# Shaping a nanobody against a bacterial transcriptional regulator

Target, a bacterial transcriptional regulator (possibly one domain of it): MADKKIVDEIHKIANRRGNGQLRREIWADQYGVVTRYNLAYINHRLSQGDNGRVIGYDNAHGFHHRHYLGGIEAVDFISFEQIEDCFQKDWTSLRRN

Starting nanobody, numbered sequentially along the chain: EVKLVESGGGLVQPGGSLRLSCAASGFTFSVYDTGWYRQTPGKQRDLVADIDSYGGTDYGDSVKGRFTISRDNTKNTVYLQMNSLKPEDTAVYYCARKTFFFAYNYQYWGQGTQVTVSS

The predicted pose of the binder on its target:
């Protein structure tokens, strides 16, 4: 049975928090286990490429990876909760500038 | 594991004060928004106060001017100073790590601390 997208959210970031928007997409199997995710911070003022994606975490193409300012690197997967924490740290570090 | 532990509740007379604390662990506390909610039996949890990672605050209308939320990122702790307490402030108070997304599906709550205001 195909996995089902259980979360598809966009949240606009206020000016005082750095502008841009956050995207979260999560797929789960019939047991509720997260099988696929895409977390993105989009800010066209900070990135001209990658459709404005400044920061991202996803597991497309068979491995877990991080998008950071146009670069891509593999990441070790421990848990989805830790992926979410890494994403939170990454995008909030840019807004503090 | 994300963990939030509330303390500081108790019985107090009207007009009194209490200070609640929430110790956080298992996540990078300094970059998340946090807050206090309260609940009486049979009702939804209501926002009491929240504080963002830059220190910006917001309060429920009924507590504005009487309660002050604060945070200490070096101690991974959020506080609620409650002054001029009224009987209607009686509730279980919950600390929360907030998220911008599906709050109830990915919201983390503590176990709560009881505050009772009565003479």
């Amino acid at each position: 049975m195909a996995d089902k997208k259980i979360v598809d959210e966009i949240h606009k970031i206020a000016n005082r928090r750095g502008n841009g928007q956050l995207r979260r997409e999560i797929w789960a199997d019939q047991y509720g286990v997260v099988t696929r995710y895409n977390l993105a911070y989009i800010n066209h003022r900070l990135s001209q490429g990658d459709n404005g994606r400044v920061i991202g975490y996803d597991n497309a193409h068979g491995f877990h990876h991080r998008h950071y300012l146009g670069g891509i690197e593999a990441v070790d997967f421990i848990s989805f909760e830790q992926i979410e924490d890494c994403f939170q740290k990454d995008w909030t570090s840019l807004r503090r500038n | 594991e994300v963990k939030l532990v509330e303390s500081g509740g108790g019985l107090v007379q009207p007009g009194g004060s209490l200070r609640l604390s929430c110790a956080a662990s298992g996540f990078t506390f300094s970059v998340y928004d946090t807050g206090w909610y309260r609940q009486t039996p049979g009702k939804q949890r209501d926002l009491v106060a929240d504080i963002d990672s830059y220190g910006g605050t917001d309060y429920g209308d009924s507590v504005k001017g009487r309660f002050t939320i604060s945070r200490d990122n070096t101690k991974n702790t959020v506080y609620l100073q409650m002054n001029s307490l009224k009987p209607e402030d009686t509730a279980v108070y919950y600390c929360a790590r907030k998220t911008f997304f599906f709050a109830y599906n990915y919201q983390y709550w503590g176990q709560g601390t009881q505050v009772t205001v009565s003479s």

All structures and binding outcomes here are computed predictions, with no measurements behind them.

## CDR loops at the target's arginines and hydrophobic patch

Trial 1. Does the D33S + D52T variant gain or lose affinity relative to the starting nanobody?

Result: It is predicted to lose affinity. Binder D33 in CDR1 forms a salt bridge with target R17, and binder D52 in CDR2 forms one with target R16. The variant has no reliable pose, but short, neutral side chains plausibly leave these arginines without charged partners.

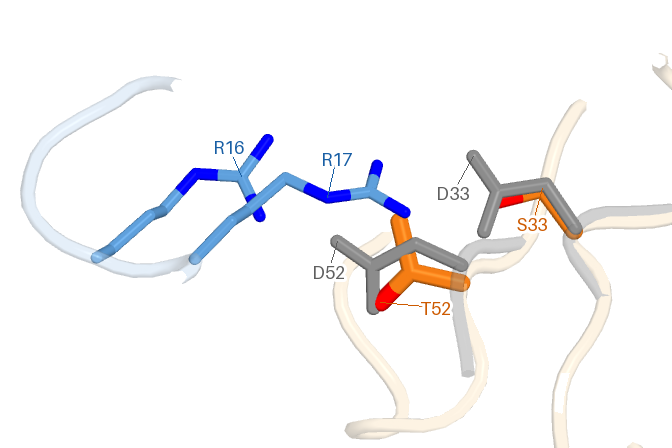
D33S + D52T overlaid on the earlier pose near target R16 and R17, with old side chains gray, new ones orange and target residues blue. These views use one predicted model apiece and draw its polar contacts as dashes; the text follows the consensus of the predictions, so the two can differ.

Trial 2. What is the expected effect of V31S + F100I on binding?

Result: It is expected to diminish binding. Binder V31 rests against target Q88 and T92, while F100 in CDR3 sits against target H11, L22 and W91. The variant cannot be placed confidently. Both substitutions reduce nonpolar surface, so either could be responsible.

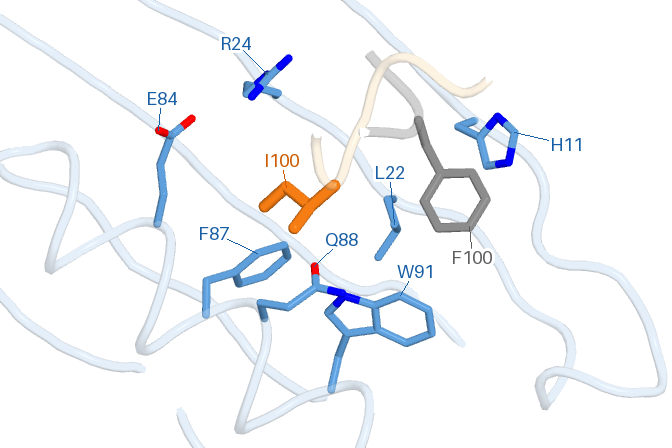
F100I overlaid on the earlier pose near target H11, L22 and W91.

Trial 3. Is S30A + F100Y tolerated without loss of affinity?

Result: Yes, predicted affinity is about unchanged, and the starting design remains the current lead. Binder position 30 makes no lasting contact either way. Y100 keeps target H11 and W91, trades L22 for I13, and hydrogen-bonds to H11 and R17. Retaining an aromatic ring may explain the tolerance.

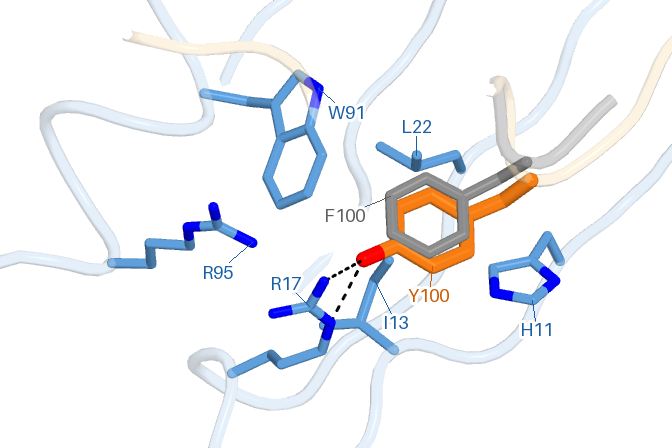
F100Y beside target H11, I13, R17 and W91.

Trial 4. Does V31S + F100L improve binding, or is it a liability?

Result: It is a predicted liability, and no dependable pose emerges. Leucine, like isoleucine, lacks the flat ring that binder F100 presents to target H11, L22 and W91. Both aliphatic replacements come with V31S, however, so the need for a ring remains an inference.

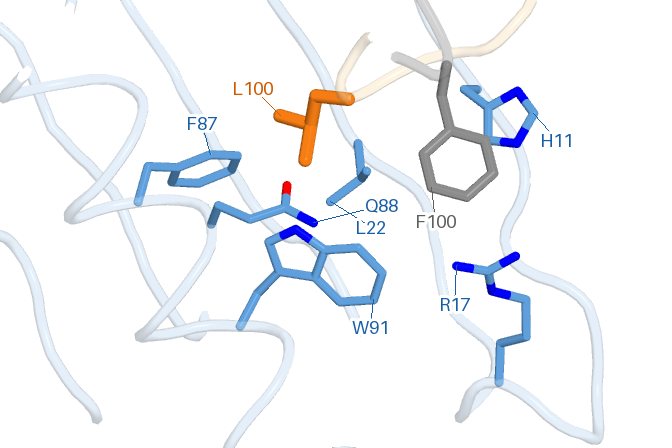
F100L overlaid on the earlier pose near target H11, L22 and W91.

Trial 5. Does Y32S + D33Y gain or lose affinity?

Result: It loses predicted affinity. Binder Y32 hydrogen-bonds to target D85 and leans on Q88, which serine may be too short to reach. D33Y also removes the charge facing target R17. The variant's own contacts are uncertain.

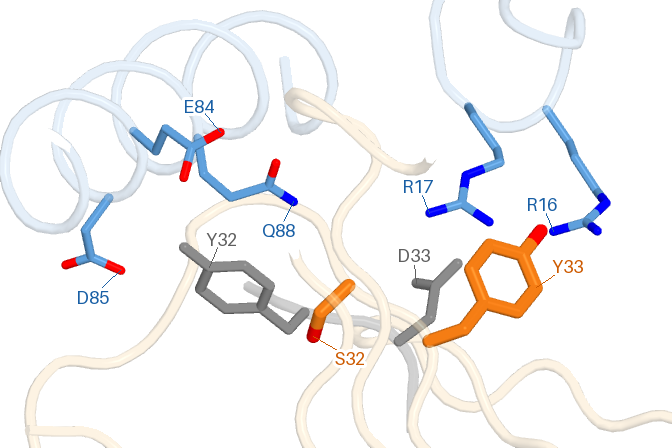
Y32S + D33Y overlaid on the earlier pose near target R17, D85 and Q88.

Trial 6. How is Y32R + D33S expected to affect binding?

Result: Binding is expected to weaken. Arginine could in principle pair with target D85, but no trustworthy pose supports this. The binder gives up both its ring against target Q88 and its salt bridge to target R17, and either loss could matter.

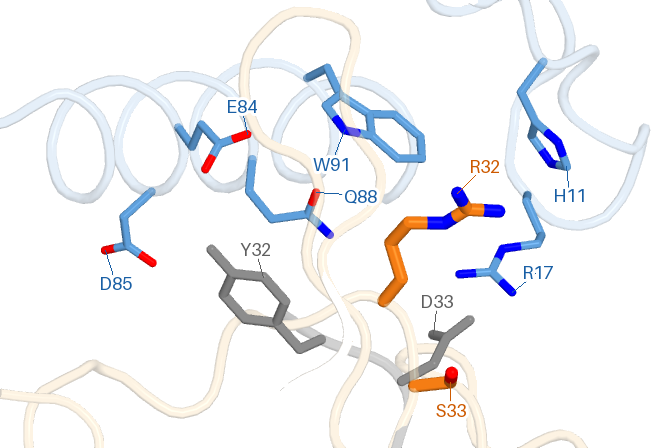
Y32R + D33S overlaid on the earlier pose near target R17, D85 and Q88.

Trial 7. Can the binder accept D33Q + F102L without losing affinity?

Result: Yes, modelled affinity stays about level, though the pair is not carried forward. Binder Q33 loses the bridge to target R17, but binder D52 now pairs with that arginine, which may compensate. Binder position 102 stays marginal, grazing target E9 as phenylalanine and H11 and R24 as leucine.

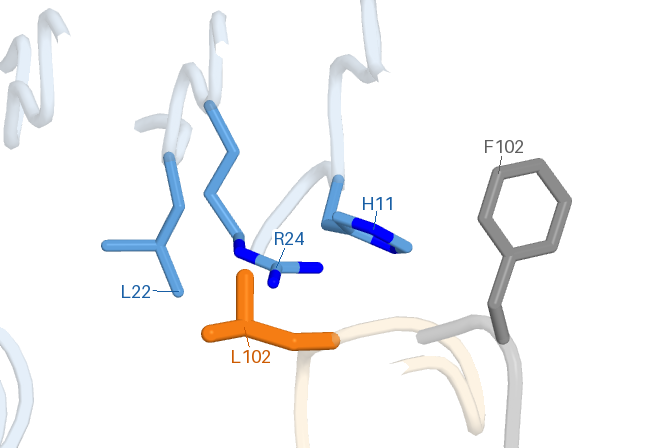
F102L near target H11, L22 and R24, with the old binder overlaid on the new pose.

## CDR2 and the basic patch

Trial 8. Does Y54D + T99S help binding or hinder it?

Result: It is predicted to help, and becomes the current lead. Binder Y54 lies against target R95 and hydrogen-bonds to it, whereas D54 forms salt bridges with target R17 and R95. Binder D52 also settles against R17. T99S removes a faint contact with target R24, and binder Y108 loses its hydrogen bond to target E81. Better charge matching is the likeliest explanation, although neither substitution is tested alone.

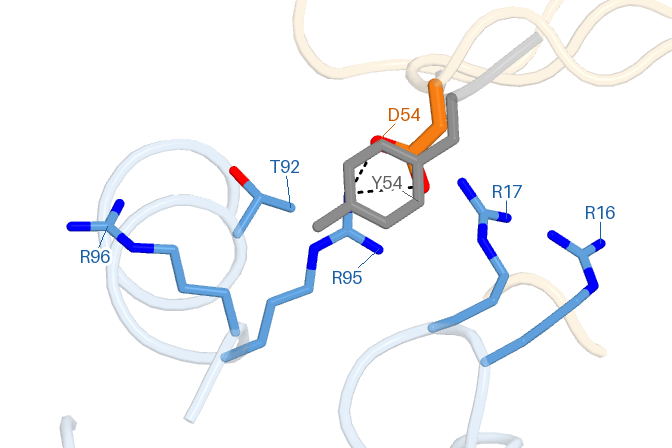
Y54D among target R16, R17, R95 and R96.

Trial 9. Does T34M + S53D gain or lose affinity?

Result: Neither; predicted affinity is similar and the current lead stands. Binder position 34 has no stable contact before or after. D53 replaces serine's hydrogen bond to target R17 with salt bridges to R17, R95 and R96. Meanwhile binder D54 leaves target R17 and R95 for R16, so the neighboring acids may largely be exchanging partners.

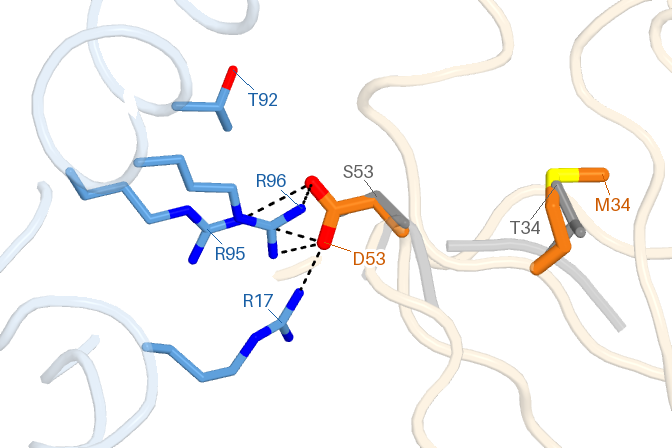
T34M + S53D with target R17, R95 and R96.

Trial 10. What effect should V31I + D54Y have on binding?

Result: It is expected to diminish binding greatly, with no reliable pose. Restoring tyrosine removes the charge that pairs with target R17 and R95. Since the starting design accommodates Y54, isoleucine may add its own penalty by crowding target Q88, K89 and T92.

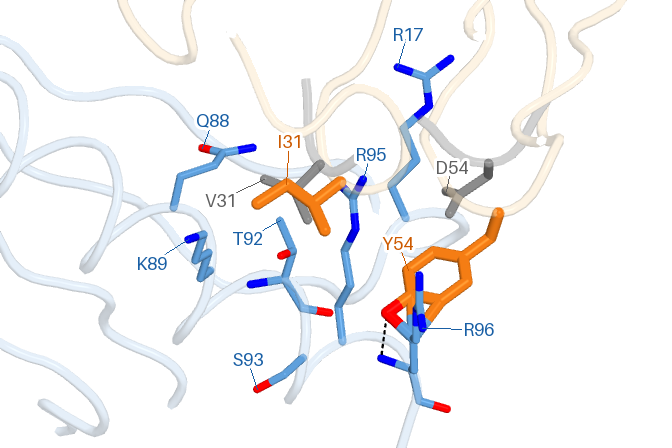
V31I + D54Y near target R17, Q88, K89, T92 and R95.

Trial 11. Is F27E + D52H tolerated without loss of affinity?

Result: No, predicted affinity falls sharply. Binder D52 bridges to target R16 and rests on R17, and histidine cannot supply its negative charge. Binder F27 only brushes target D85, but glutamate there might repel that acid. Neither idea can be checked, because the variant's placement is uncertain.

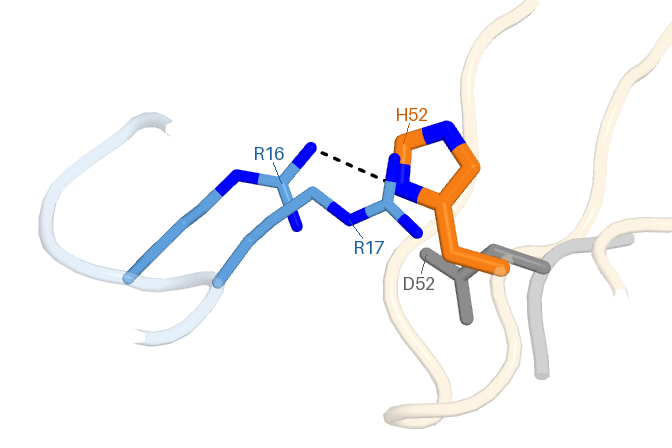
D52H beside target R16 and R17.

## The target's strands and the helix facing CDR1

Trial 12. Does V31T + F101L improve binding, or is it a liability?

Result: It is a severe predicted liability. Binder F101 covers target H11, L22 and R24, a strand surface that leucine may fill less well. Threonine resembles binder V31 in shape but brings a hydroxyl to its contact with target Q88, K89 and T92. No convincing pose emerges, and either substitution could be at fault.

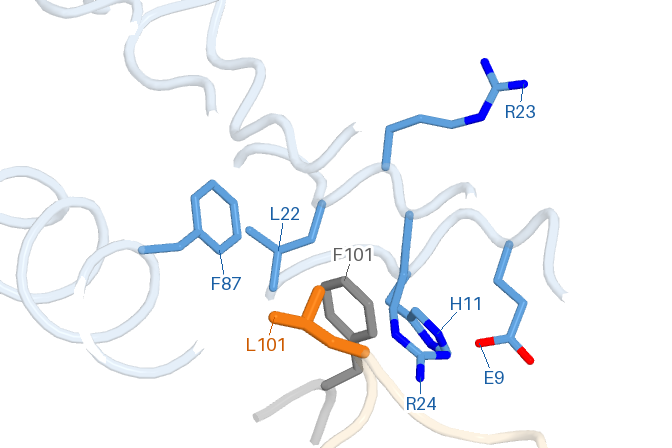
F101L near target H11, L22 and R24.

Trial 13. Does T28D + Y104N gain or lose affinity?

Result: It loses a great deal of predicted affinity and has no settled pose. Binder T28 hydrogen-bonds to target D85 through backbone and side chain, and touches K89. Aspartate would probably set like charges together at D85. Y104N also removes the ring resting on target E9.

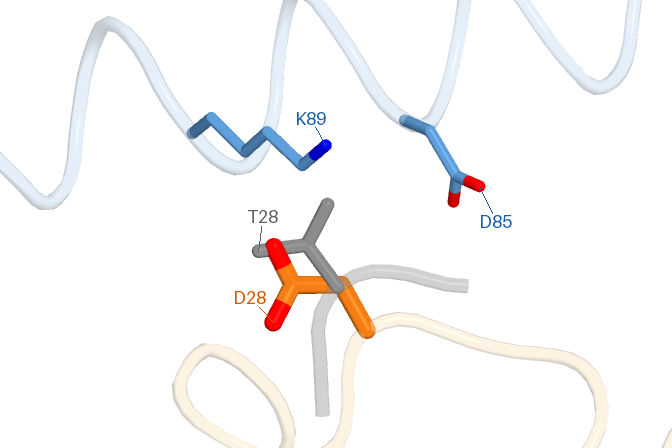
T28D beside target D85 and K89.

Trial 14. What is the expected effect of T28N + D52S?

Result: Binding is expected to be much weaker. Asparagine may not reproduce threonine's hydrogen-bond geometry at target D85, and serine cannot form a salt bridge with target R16. The variant cannot be positioned reliably, so both explanations are tentative.

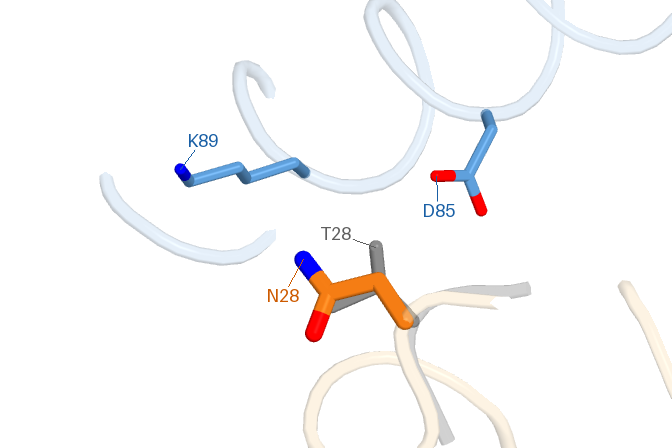
T28N beside target D85 and K89.

Trial 15. Is Y32F + D52W tolerated with affinity intact?

Result: No, modelled affinity drops. Binder F32 still touches target D85 and Q88 but lacks the hydrogen-bonding hydroxyl. W52 lies against target R16 and R17 without a salt bridge. Binder S53 and D54 also lose their respective bonds to target R17 and R95. New contacts from binder F101 and F102 to target R23 and E9 apparently do not repay these polar losses.

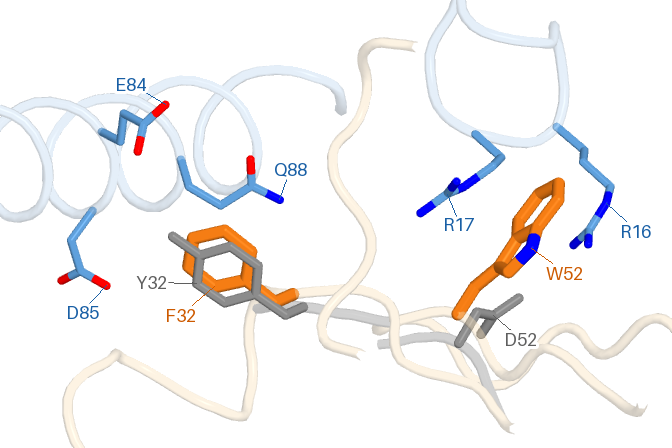
Y32F + D52W near target R16, R17, D85 and Q88.

## The CDR3 flank with CDR1 and CDR2

Trial 16. Is S53D + Y106S an improvement or a liability?

Result: It improves predicted binding and becomes the current lead. Binder D53 again bridges to target R17, R95 and R96 at the expense of binder D54. Y106 has no consistent contact in the preceding lead, whereas S106 hydrogen-bonds to target R24. Binder D52 adds a bridge to target R17, F100 reaches target I13, and F101 trades target H11 for R23. Because S53D is neutral alongside T34M, the gain may depend on Y106S or on the combination.

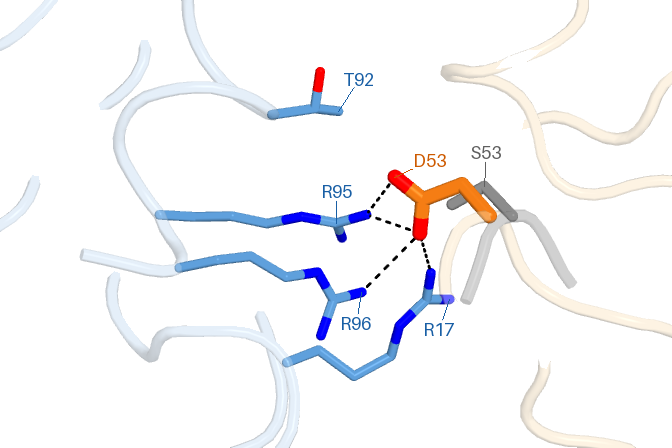
S53D among target R17, R95 and R96.

Trial 17. Does Y32W + Y108H gain or lose affinity?

Result: It gains predicted affinity and becomes the current lead. Binder W32 keeps the hydrogen bond to target D85 and the contact with Q88, as tryptophan also combines a ring with a donor. Binder position 108 skims target E81 either way. Elsewhere, binder Y104 gains a hydrogen bond to the backbone of target G32. Contacts at the substituted positions do not themselves explain the gain.

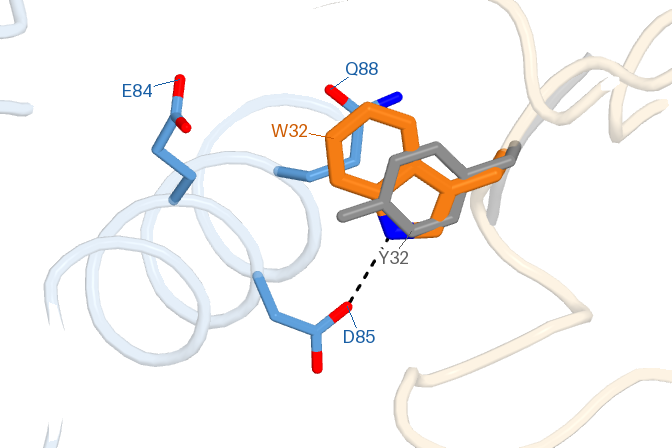
Y32W beside target E84, D85 and Q88.

Trial 18. How is D53E + F102Y expected to affect binding?

Result: It is expected to have essentially no effect, so the current lead stays. The longer binder E53 keeps target R95 and exchanges R17 for R96. Binder position 102 retains its backbone hydrogen bond to target E9, which probably gains nothing from a ring hydroxyl.

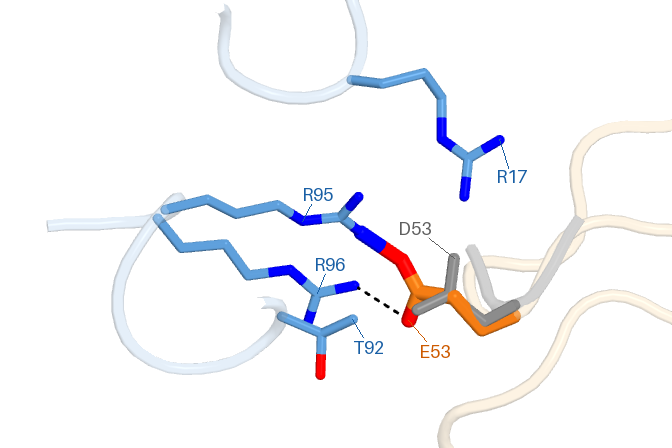
D53E among target R17, R95 and R96.

## The whole interface

The best design comes from trial 17, carries Y32W + S53D + Y54D + T99S + Y106S + Y108H, and is predicted to bind far better than the start, with a confidently modelled interface.

Final sequence: EVKLVESGGGLVQPGGSLRLSCAASGFTFSVWDTGWYRQTPGKQRDLVADIDDDGGTDYGDSVKGRFTISRDNTKNTVYLQMNSLKPEDTAVYYCARKSFFFAYNSQHWGQGTQVTVSS

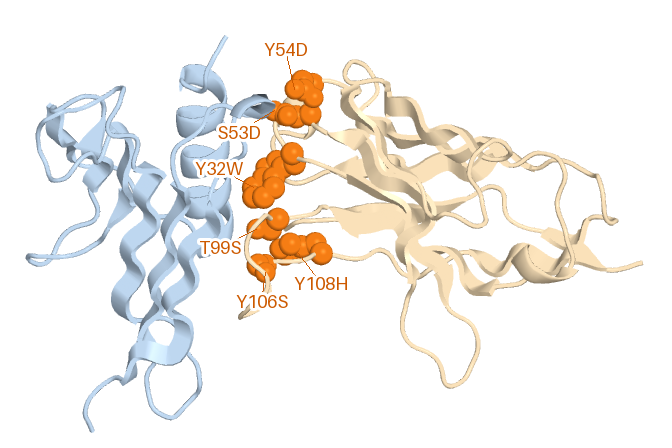
The final complex, with the target pale blue, the binder pale orange and side chains that differ from the start as orange spheres.

The predictions favor an acidic cluster at binder positions 33, 52, 53 and 54, facing target R16, R17 and R95. Every variant replacing D52 fares worse, while D33 appears dispensable when D52 covers for it, and position 53 accepts either acid.

Along the target helix bearing D85, Q88 and K89, they favor binder T28, V31 and an aromatic hydrogen-bond donor at 32. In CDR3, they favor rings at 100 and 101 over the surface around target L22. Binder residues 102 to 104 add backbone hydrogen bonds with target E9 and R24, and Y104 covers target I6, V7, I26 and V34.

The predictions argue against removing the binder's charge at 52, placing an acid at 27 or 28, or exchanging the rings at 100 and 101 for aliphatic side chains. Since the substitutions all come in pairs, each single-position preference remains an inference.